# Nanobody variants against a Cupriavidus DUF3562 domain-containing protein

Target, a DUF3562 domain-containing protein from Cupriavidus: MKHDSDEGRELEIRNVLINKWDPIGIKDVPEARDEYDSYIPAILELIERGADLDVLSSYLVWVEAERIGLPVRLAIAKEVANELLTHNRSH

Starting nanobody (VHH): QVQLQESGGGLVQPGGSLRLSCAASGSSSTIVFMGWYRQAPGKQRELVAAIFVLGVGEYADSVKGRFTISRDNAKNTVYLQMNSLKPEDTAVYYCTAIELLSPSNYWGQGTQVTVSS

Co-folded model of the target and the binder:
């Protein structure tokens, strides 16, 4: 397989999740940089299947509410989803 | 308001299979998420499996490889195929659904799954 952007896409997504989304508040904890890694495969698959802003935002708020158990932050989820789509969707 | 109707629970021997179904009605927008949680006596409710409108599925570690979630978007119906059942899978299984951009889940009444000799 030859896709030199795959590792770059995963790192880019990790950085956005840590620096922009960060619902748990762990961006300043170096040992926790992989805290959100389990969500990266689903995010990549949603993008590859053509998720729009609303669908990807819905995934992020679902994770906040149902996987992590925190209050939903829809406005932040939309900003994060938009950044993820801008950097990772080829159009 | 979304209403969820579950079916397919029951009593089964270890190693057996069951197929759960859950139909959603009354939605005013796209149901973006459908899934299953379960709760055994004395335990907290836990995610079993969920599936997005685009077919992206997630599973609890304890059921990976044994359970398969699928969805019929035309019917707003989610299915849980449960194979290689173990006594530890005994629980009430609850269907859930989330409408697009909604912070709140809708929940079914639950269906009992009992895995026993």
């Amino acid at each position: 397989m030859k896709h030199d952007s795959d590792e770059g896409r995963e790192l880019e997504i990790r950085n956005v999740l840590i620096n922009k989304w960060d619902p748990i508040g762990i961006k300043d904890v170096p040992e926790a940089r992989d805290e959100y890694d389990s969500y990266i495969p689903a995010i990549l698959e949603l993008i590859e299947r053509g998720a729009d802003l609303d669908v990807l935002s819905s995934y992020l708020v679902w994770v906040e509410a149902e996987r992590i158990g925190l209050p939903v932050r829809l406005a932040i989820a939309k900003e994060v989803a938009n950044e993820l789509l801008t950097h990772n969707r080829s159009h | 308001q979304v209403q969820l109707q579950e079916s397919g629970g029951g009593l089964v021997q270890p190693g057996g299979s069951l197929r759960l179904s859950c139909a959603a009605s009354g939605s005013s927008s796209t149901i973006v998420f459908m899934g299953w949680y379960r709760q055994a006596p004395g335990k907290q409710r836990e995610l079993v499996a969920a599936i997005f409108v685009l077919g992206v599925g997630e599973y609890a570690d304890s059921v990976k490889g044994r359970f398969t979630i699928s969805r019929d978007n035309a019917k707003n119906t989610v299915y849980l195929q449960m194979n290689s059942l173990k006594p530890e899978d005994t629980a009430v299984y609850y269907c859930t659904a989330i409408e697009l951009l909604s912070p709140s889940n809708y929940w079914g009444q639950g269906t009992q799954v009992t895995v026993s000799s």

The site was mostly helical. In the starting model, the binder's CDR2 loop lay against target Ala42, Glu45, Leu46, Arg49, Ala51 and Tyr59, while CDR3 reached target Asp54, Ser58, Val72 and Lys78. Target Trp62 met CDR1, CDR2, CDR3 and the framework, with the charged Glu66 and Arg67 nearby. Residues are numbered sequentially along each chain, without an antibody numbering scheme.

All structures and binding effects here are computed predictions that would need testing by experiment.

## CDR2 near target Leu46 and Arg49

F52I underperformed the starting design in silico by a wide margin. Binder Phe52 had rested against target Leu46 and Tyr59, and with isoleucine the nanobody could not be placed reliably. Isoleucine is also hydrophobic but branches close to the backbone, so nonpolar character alone appeared insufficient here.

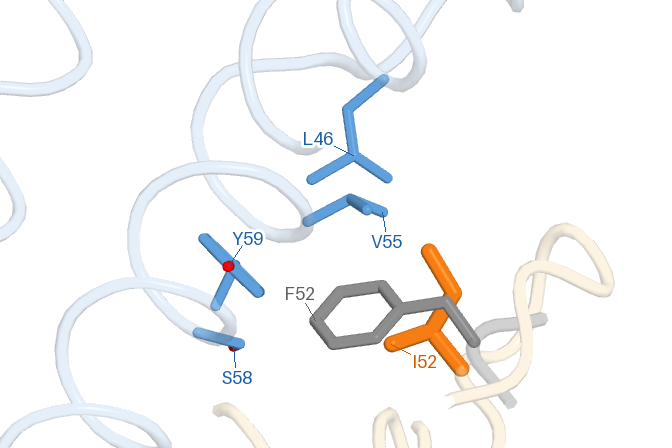
F52I near target Leu46, Val55, Ser58 and Tyr59, with the old side chain in gray, the new one in orange and target residues in blue. Here and below, any dashes link polar atoms that lie close in one sampled model; the text counts only contacts that most of the models share.

With G55S, the modelled interface deteriorated. Binder Gly55 had only grazed target Arg49, yet even a small serine left the binding orientation uncertain. Glycine can adopt backbone angles that other residues resist, which may have mattered to the shape of CDR2.

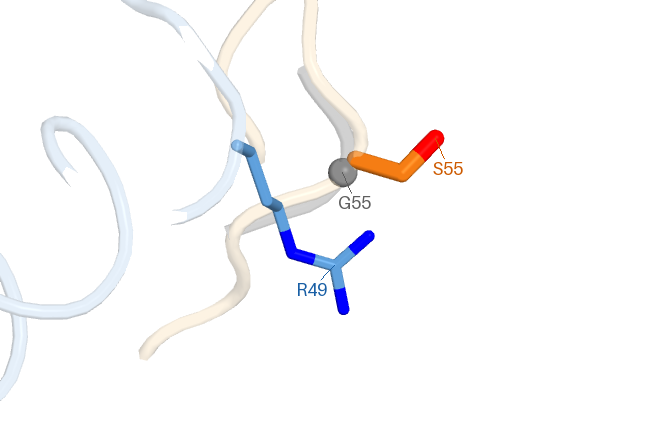
G55S beside target Arg49.

G55W, at the same position, fared much worse in silico than the starting design. The light touch of Gly55 on target Arg49 gave way to a model with no dependable arrangement. Tryptophan probably added crowding to the loss of backbone freedom, and the starting design was kept.

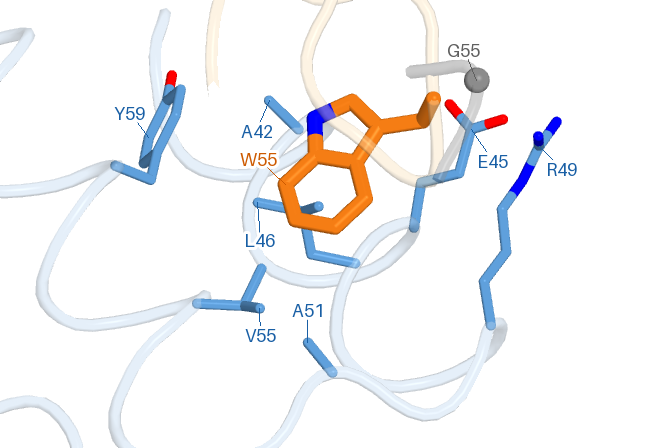
G55W laid onto the earlier design's pose, with target Ala42, Glu45, Leu46, Arg49, Ala51, Val55 and Tyr59.

## CDR3 along target Asp54, Trp62 and Glu66

I98N/L100K/N105T improved the modelled interface and became the best design so far. Binder Ile98 had leaned on target Trp62, which Asn98 only brushed. Leu100 had touched target Asp54 and Val55, whereas Lys100 kept to Asp54, placing a positive charge near an acidic side chain. At position 105, simple contact with target Glu66 became a hydrogen bond from threonine. More polar chemistry may have suited these acidic residues, but the gain could not be assigned to any one change.

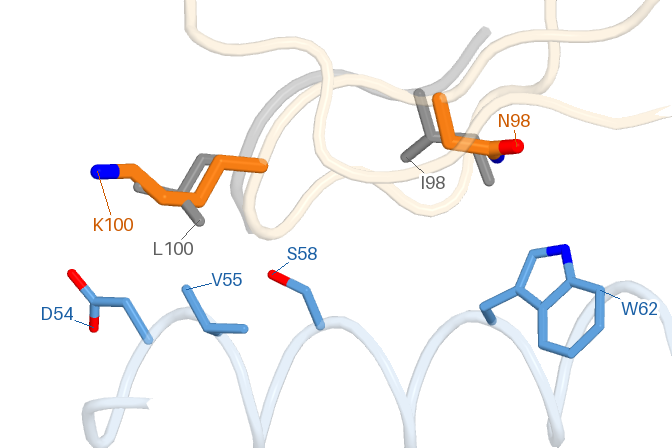
L100K and I98N with target Asp54, Val55, Ser58 and Trp62.

## CDR2 and its neighbours around target Tyr59

V53L left the modelled interface about as good as before and was not adopted. Binder Val53 had touched target Val55, while the longer leucine made no consistent contact. That small hydrophobic contact therefore seemed to contribute little.

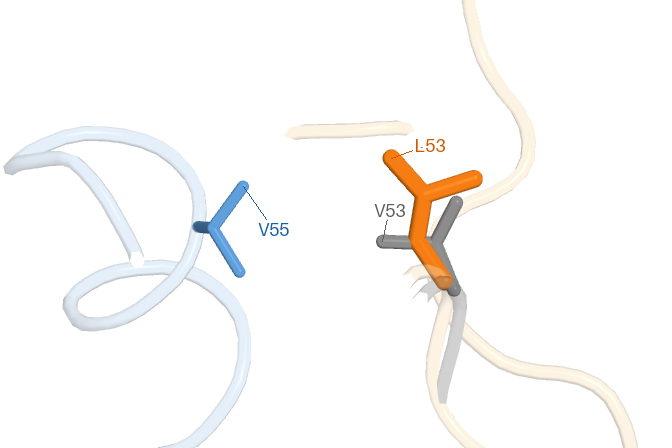
V53L beside target Val55.

For V32L/E58W/P103F, the modelled interface deteriorated sharply. Binder Val32 in CDR1 had met target Ser58, and Pro103 in CDR3 had met target Val72. Glu58 in CDR2 had lain against target Ala42 and Tyr59, with a hydrogen bond to Tyr59 and a salt bridge to Arg67. The variant yielded no trustworthy complex. Enlarging side chains in all three loops may have spoiled the fit, although their separate effects were unresolved.

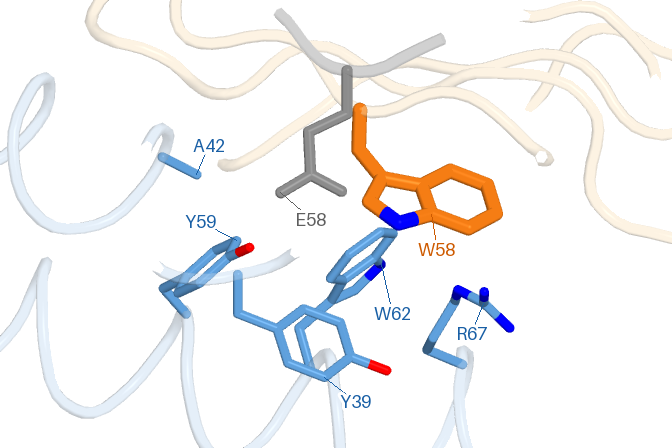
E58W with target Tyr39, Ala42, Tyr59, Trp62 and Arg67.

V56K fell far below the best design so far in silico. Binder Val56 had nestled against target Ala42, Glu45 and Leu46, and the lysine variant found no well-defined position on the target. Although Glu45 offered an opposite charge, a long, charged side chain probably suited the nonpolar Ala42 and Leu46 poorly.

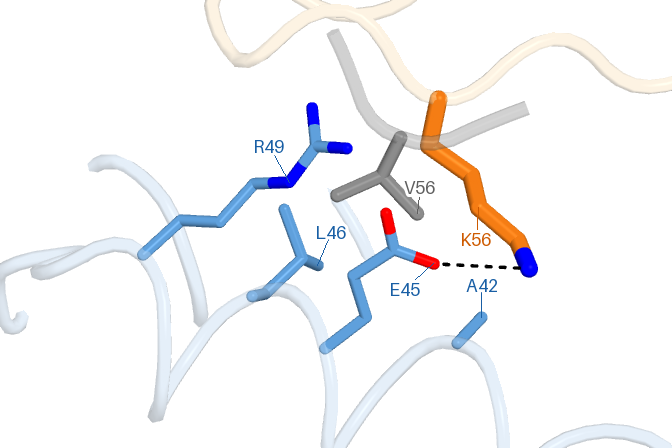
V56K with target Ala42, Glu45, Leu46 and Arg49.

The CDR2 variant F52N/L54F/E58V also underperformed heavily in silico. Binder Phe52 had by then been touching target Tyr59 and Trp62. Leu54 had covered target Leu46, Arg49 and Ala51, with a backbone hydrogen bond to Arg49, and Glu58 had bonded to target Tyr59 and Arg67. The new complex was too uncertain to show which contacts survived, and no single change could be blamed.

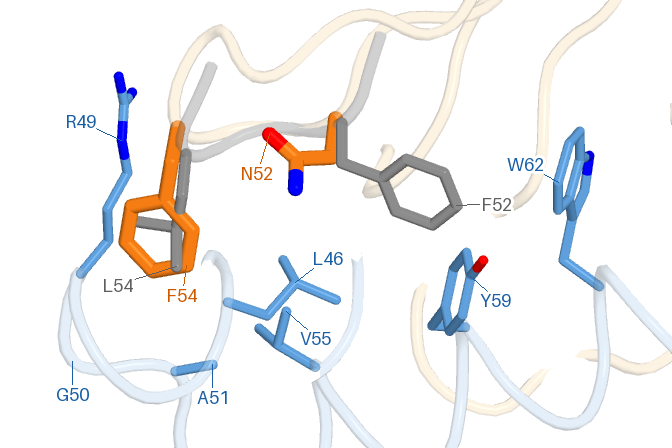
L54F and F52N with target Leu46, Arg49, Gly50, Ala51, Val55, Tyr59 and Trp62.

G55P caused the modelled interface to deteriorate. Proline made fuller contact with target Arg49 than glycine had, and binder Lys100 gained a salt bridge to target Asp54. However, binder Leu54 lost its backbone hydrogen bond to Arg49, and Val56 lost contact with target Ala42. Together with the serine and tryptophan results, this suggested that glycine let the loop position its neighbours, a role worth more than direct contact.

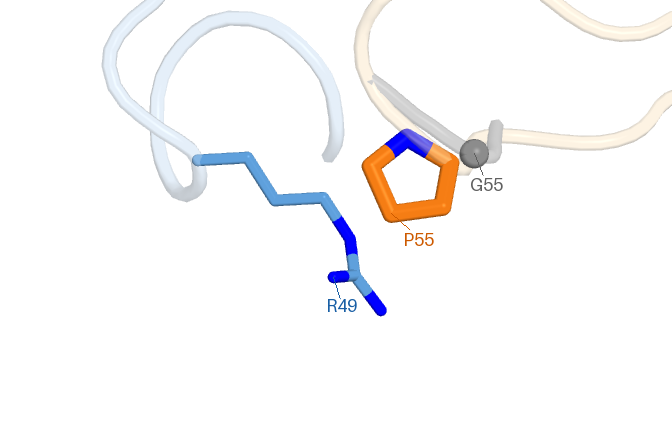
G55P beside target Arg49.

F52Y underperformed in silico. The ring at binder position 52 kept its contact with target Tyr59 but exchanged Trp62 for Leu46. Binder Val56 gained contact with target Arg49, while Leu54 lost target Leu46 and framework Tyr37 lost its hydrogen bond to target Glu66. The added hydroxyl may have shifted the nanobody enough to disturb distant contacts. The I98N/L100K/N105T variant remained the best design so far.

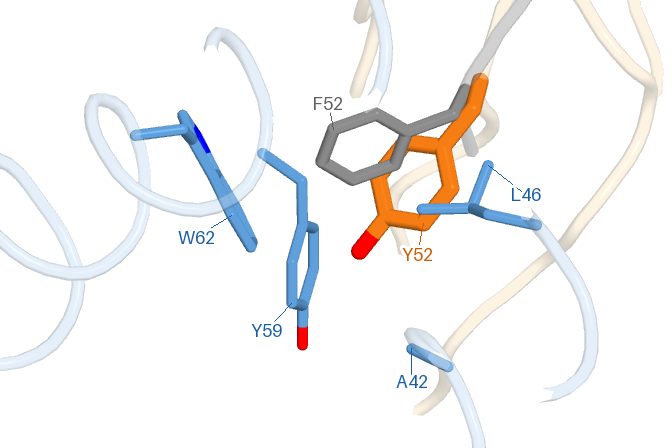
F52Y with target Ala42, Leu46, Tyr59 and Trp62.

## CDR1 and CDR3 around target Ser58

The modelled interface deteriorated with K100G. Binder Lys100 had lain against target Asp54, whereas Gly100 made a backbone hydrogen bond to target Ser58. Neighbouring Leu101 lost its own backbone bond to Ser58, although it still touched that residue. The hydrogen bond had thus merely moved, and the likely costs were a looser loop and the missing side chain beside Asp54.

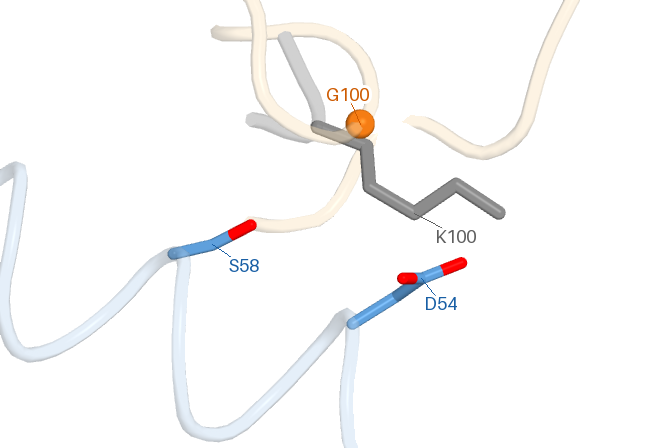
K100G with target Asp54 and Ser58.

F33I, in CDR1, outperformed the best design so far in silico and was carried forward. Binder Ile33 touched target Trp62 just as phenylalanine had, and Val56 gained contact with target Arg49. A smaller hydrophobic side chain may have covered the tryptophan ring while letting CDR2 settle more closely, although the contacts explained the gain only in part.

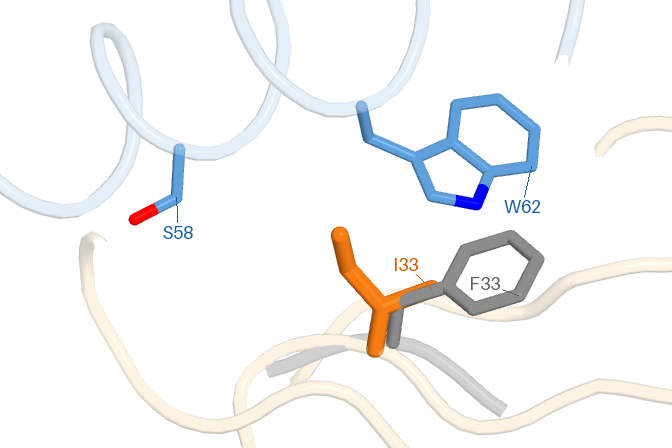
F33I with target Ser58 and Trp62.

L101N, in CDR3, underperformed this new design in silico. Binder Leu101 had fitted against target Asp54, Leu74 and Lys78, with a backbone hydrogen bond to Ser58. Asparagine formed hydrogen bonds to Asp54 and Lys78 but gave up Leu74 and the Ser58 bond. Elsewhere, binder Leu47 lost contact with target Arg67, and Thr105 lost its hydrogen bond to target Glu66. The new polar bonds, which compete with water, apparently did not make up for these losses.

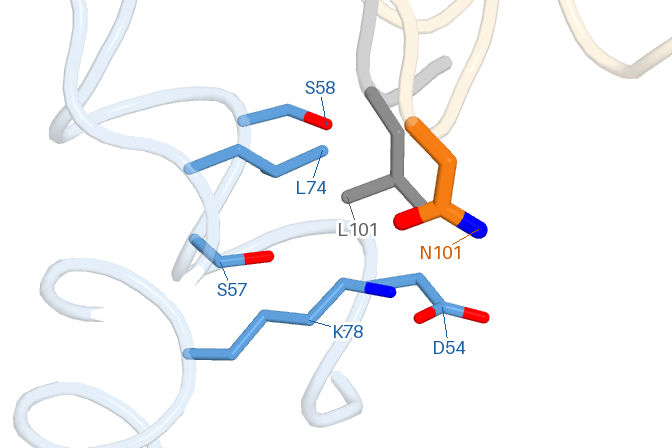
L101N with target Asp54, Ser57, Ser58, Leu74 and Lys78.

With L101W, the modelled interface deteriorated severely. Tryptophan retained leucine's contacts with target Asp54, Ser58, Leu74 and Lys78, and added hydrogen bonds to target Ser57 and the backbone of Asp54. These contacts did not account for the result. The large ring may have been accommodated only with strain, and Leu101 was kept.

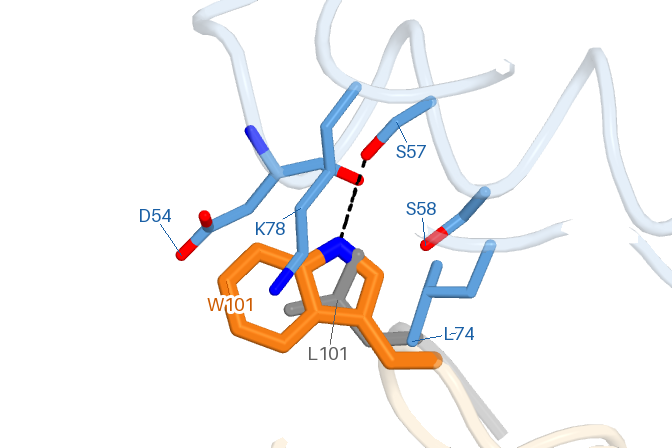
L101W with target Asp54, Ser57, Ser58, Leu74 and Lys78.

## The surface around target Trp62 and the CDR3 edge

F52T improved the modelled interface and became the best design so far. Binder Phe52 had touched target Tyr59 and Trp62, whereas Thr52 touched target Leu46. Binder Thr105 also came to rest against target Glu66, in addition to its hydrogen bond. An aromatic ring was therefore dispensable at position 52, and the compact threonine may have let the surfaces sit closer. The contacts did not reveal why isoleucine, also branched, had done so poorly. It is larger, lacks a hydroxyl and had been tested before the CDR1 and CDR3 changes.

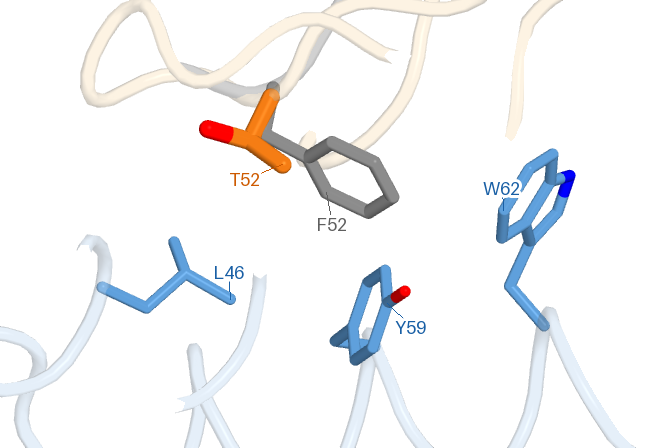
F52T with target Leu46, Tyr59 and Trp62.

L101M fell short of the Thr52 design in silico. Methionine preserved the contacts of binder Leu101 with target Asp54, Leu74 and Lys78 and the backbone bond to Ser58, and it also reached target Ser57. No lost contact explained the decline. Given the asparagine and tryptophan results, the position seemed to prefer leucine's compact, branched, nonpolar shape, and the more flexible methionine may have cost more to hold in place.

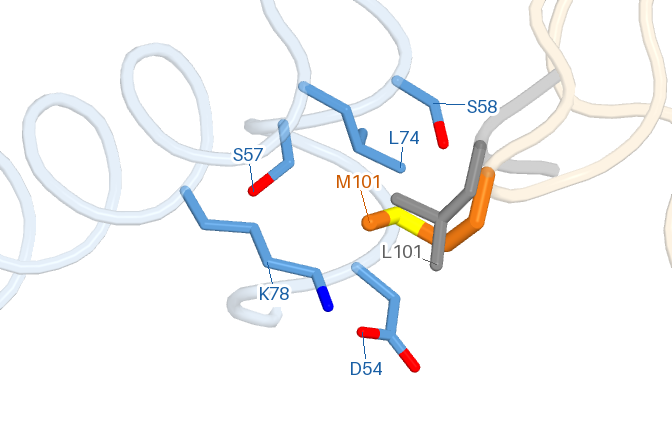
L101M with target Asp54, Ser57, Ser58, Leu74 and Lys78.

E58Y performed about level with the best design so far in silico and was not retained. Binder Glu58 had touched target Ala42, hydrogen-bonded to Tyr59 and formed a salt bridge with Arg67. Tyrosine simply lay against Arg67, and binder Leu101 lost contact with target Leu74. Aromatic rings can pair favorably with arginine, which may have offset the losses. The salt bridge thus appeared replaceable.

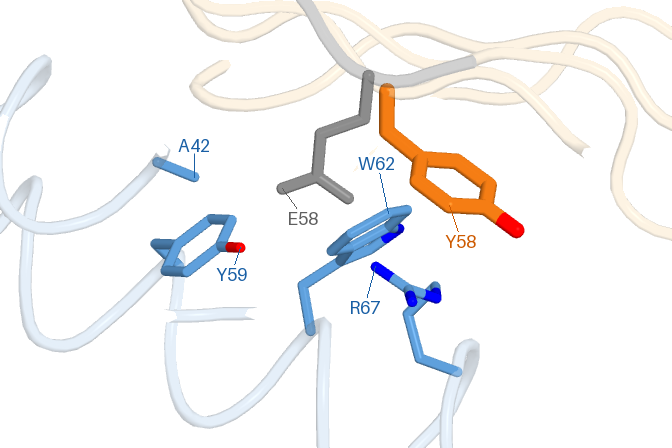
E58Y with target Ala42, Tyr59, Trp62 and Arg67.

I33W/E58F/T105R brought a large deterioration in the modelled interface. Binder Ile33 had met target Trp62, Glu58 had bonded to target Tyr59 and Arg67, and Thr105 had bonded to target Glu66. No credible binding geometry emerged after the changes. Since tyrosine had been tolerated at position 58, added bulk at 33 or 105 was a plausible cause, but none of these changes was tested alone.

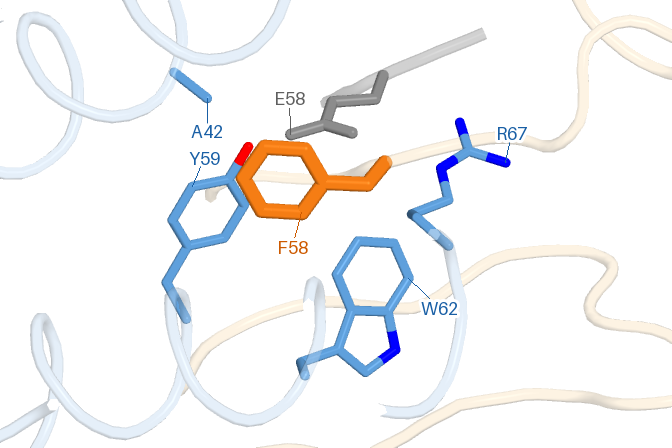
E58F with target Ala42, Tyr59, Trp62 and Arg67.

I33F/G57P/N98F underperformed greatly in silico. The restored binder Phe33 touched target Tyr59 as well as Trp62, and Phe98 added target Val61 to the Trp62 contact that asparagine had been making. Neither glycine nor proline at binder position 57 consistently met the target, and Leu101 lost contact with target Lys78. The rings may have crowded Trp62, or proline may have distorted CDR2. The variant did not separate these possibilities.

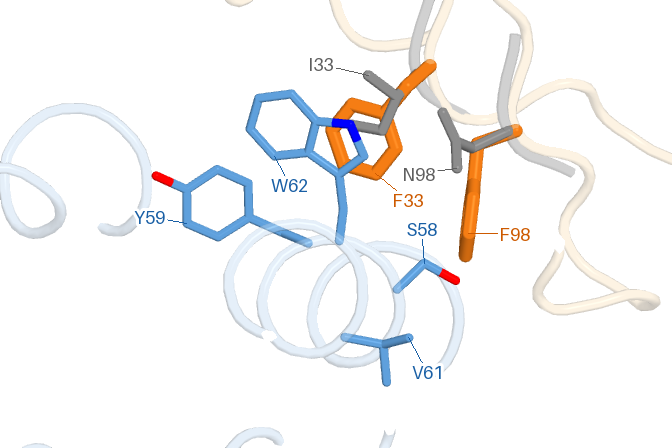
I33F and N98F with target Ser58, Tyr59, Val61 and Trp62.

## The resulting interface

The best design overall carried F33I/F52T/I98N/L100K/N105T. It far outperformed the starting nanobody in silico, and its interface was predicted with confidence.

Final nanobody: QVQLQESGGGLVQPGGSLRLSCAASGSSSTIVIMGWYRQAPGKQRELVAAITVLGVGEYADSVKGRFTISRDNAKNTVYLQMNSLKPEDTAVYYCTANEKLSPSTYWGQGTQVTVSS

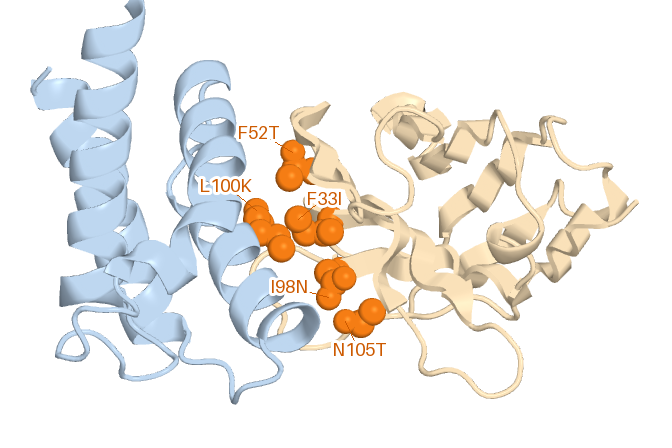
The whole final complex, with the target in pale blue, the binder in pale orange and the side chains that differ from the start as orange spheres.

## What the target wanted from a binder

Around target Trp62, the predictions favored side chains of modest size. Binder Ile33 was preferred to phenylalanine and shared the tryptophan with Leu47, Ala50 and Asn98. At target Leu46 and Arg49, they favored a small threonine at binder position 52, glycine at 55 and the nonpolar Val56. These flanked Leu54, which touched both target residues and bonded to Arg49 through its backbone.

In CDR3, the predictions favored leucine at 101, set against target Asp54, Leu74 and Lys78 with a backbone bond to Ser58. The acidic target residues were matched with polar partners: binder Lys100 formed a salt bridge with Asp54, and Tyr37 and Thr105 hydrogen-bonded to Glu66. Asn98, Lys100 and Thr105 had been introduced together, so their individual shares of the gain remained uncertain. Binder position 58, facing target Arg67, accepted glutamate or tyrosine, and position 53 accepted valine or leucine.

The predictions argued against replacing Gly55, placing lysine at 56, removing the side chain at 100, using isoleucine or tyrosine at 52, or enlarging several interface residues at once. They also disfavored polar, bulkier or more flexible replacements for Leu101, even when these added contacts or hydrogen bonds.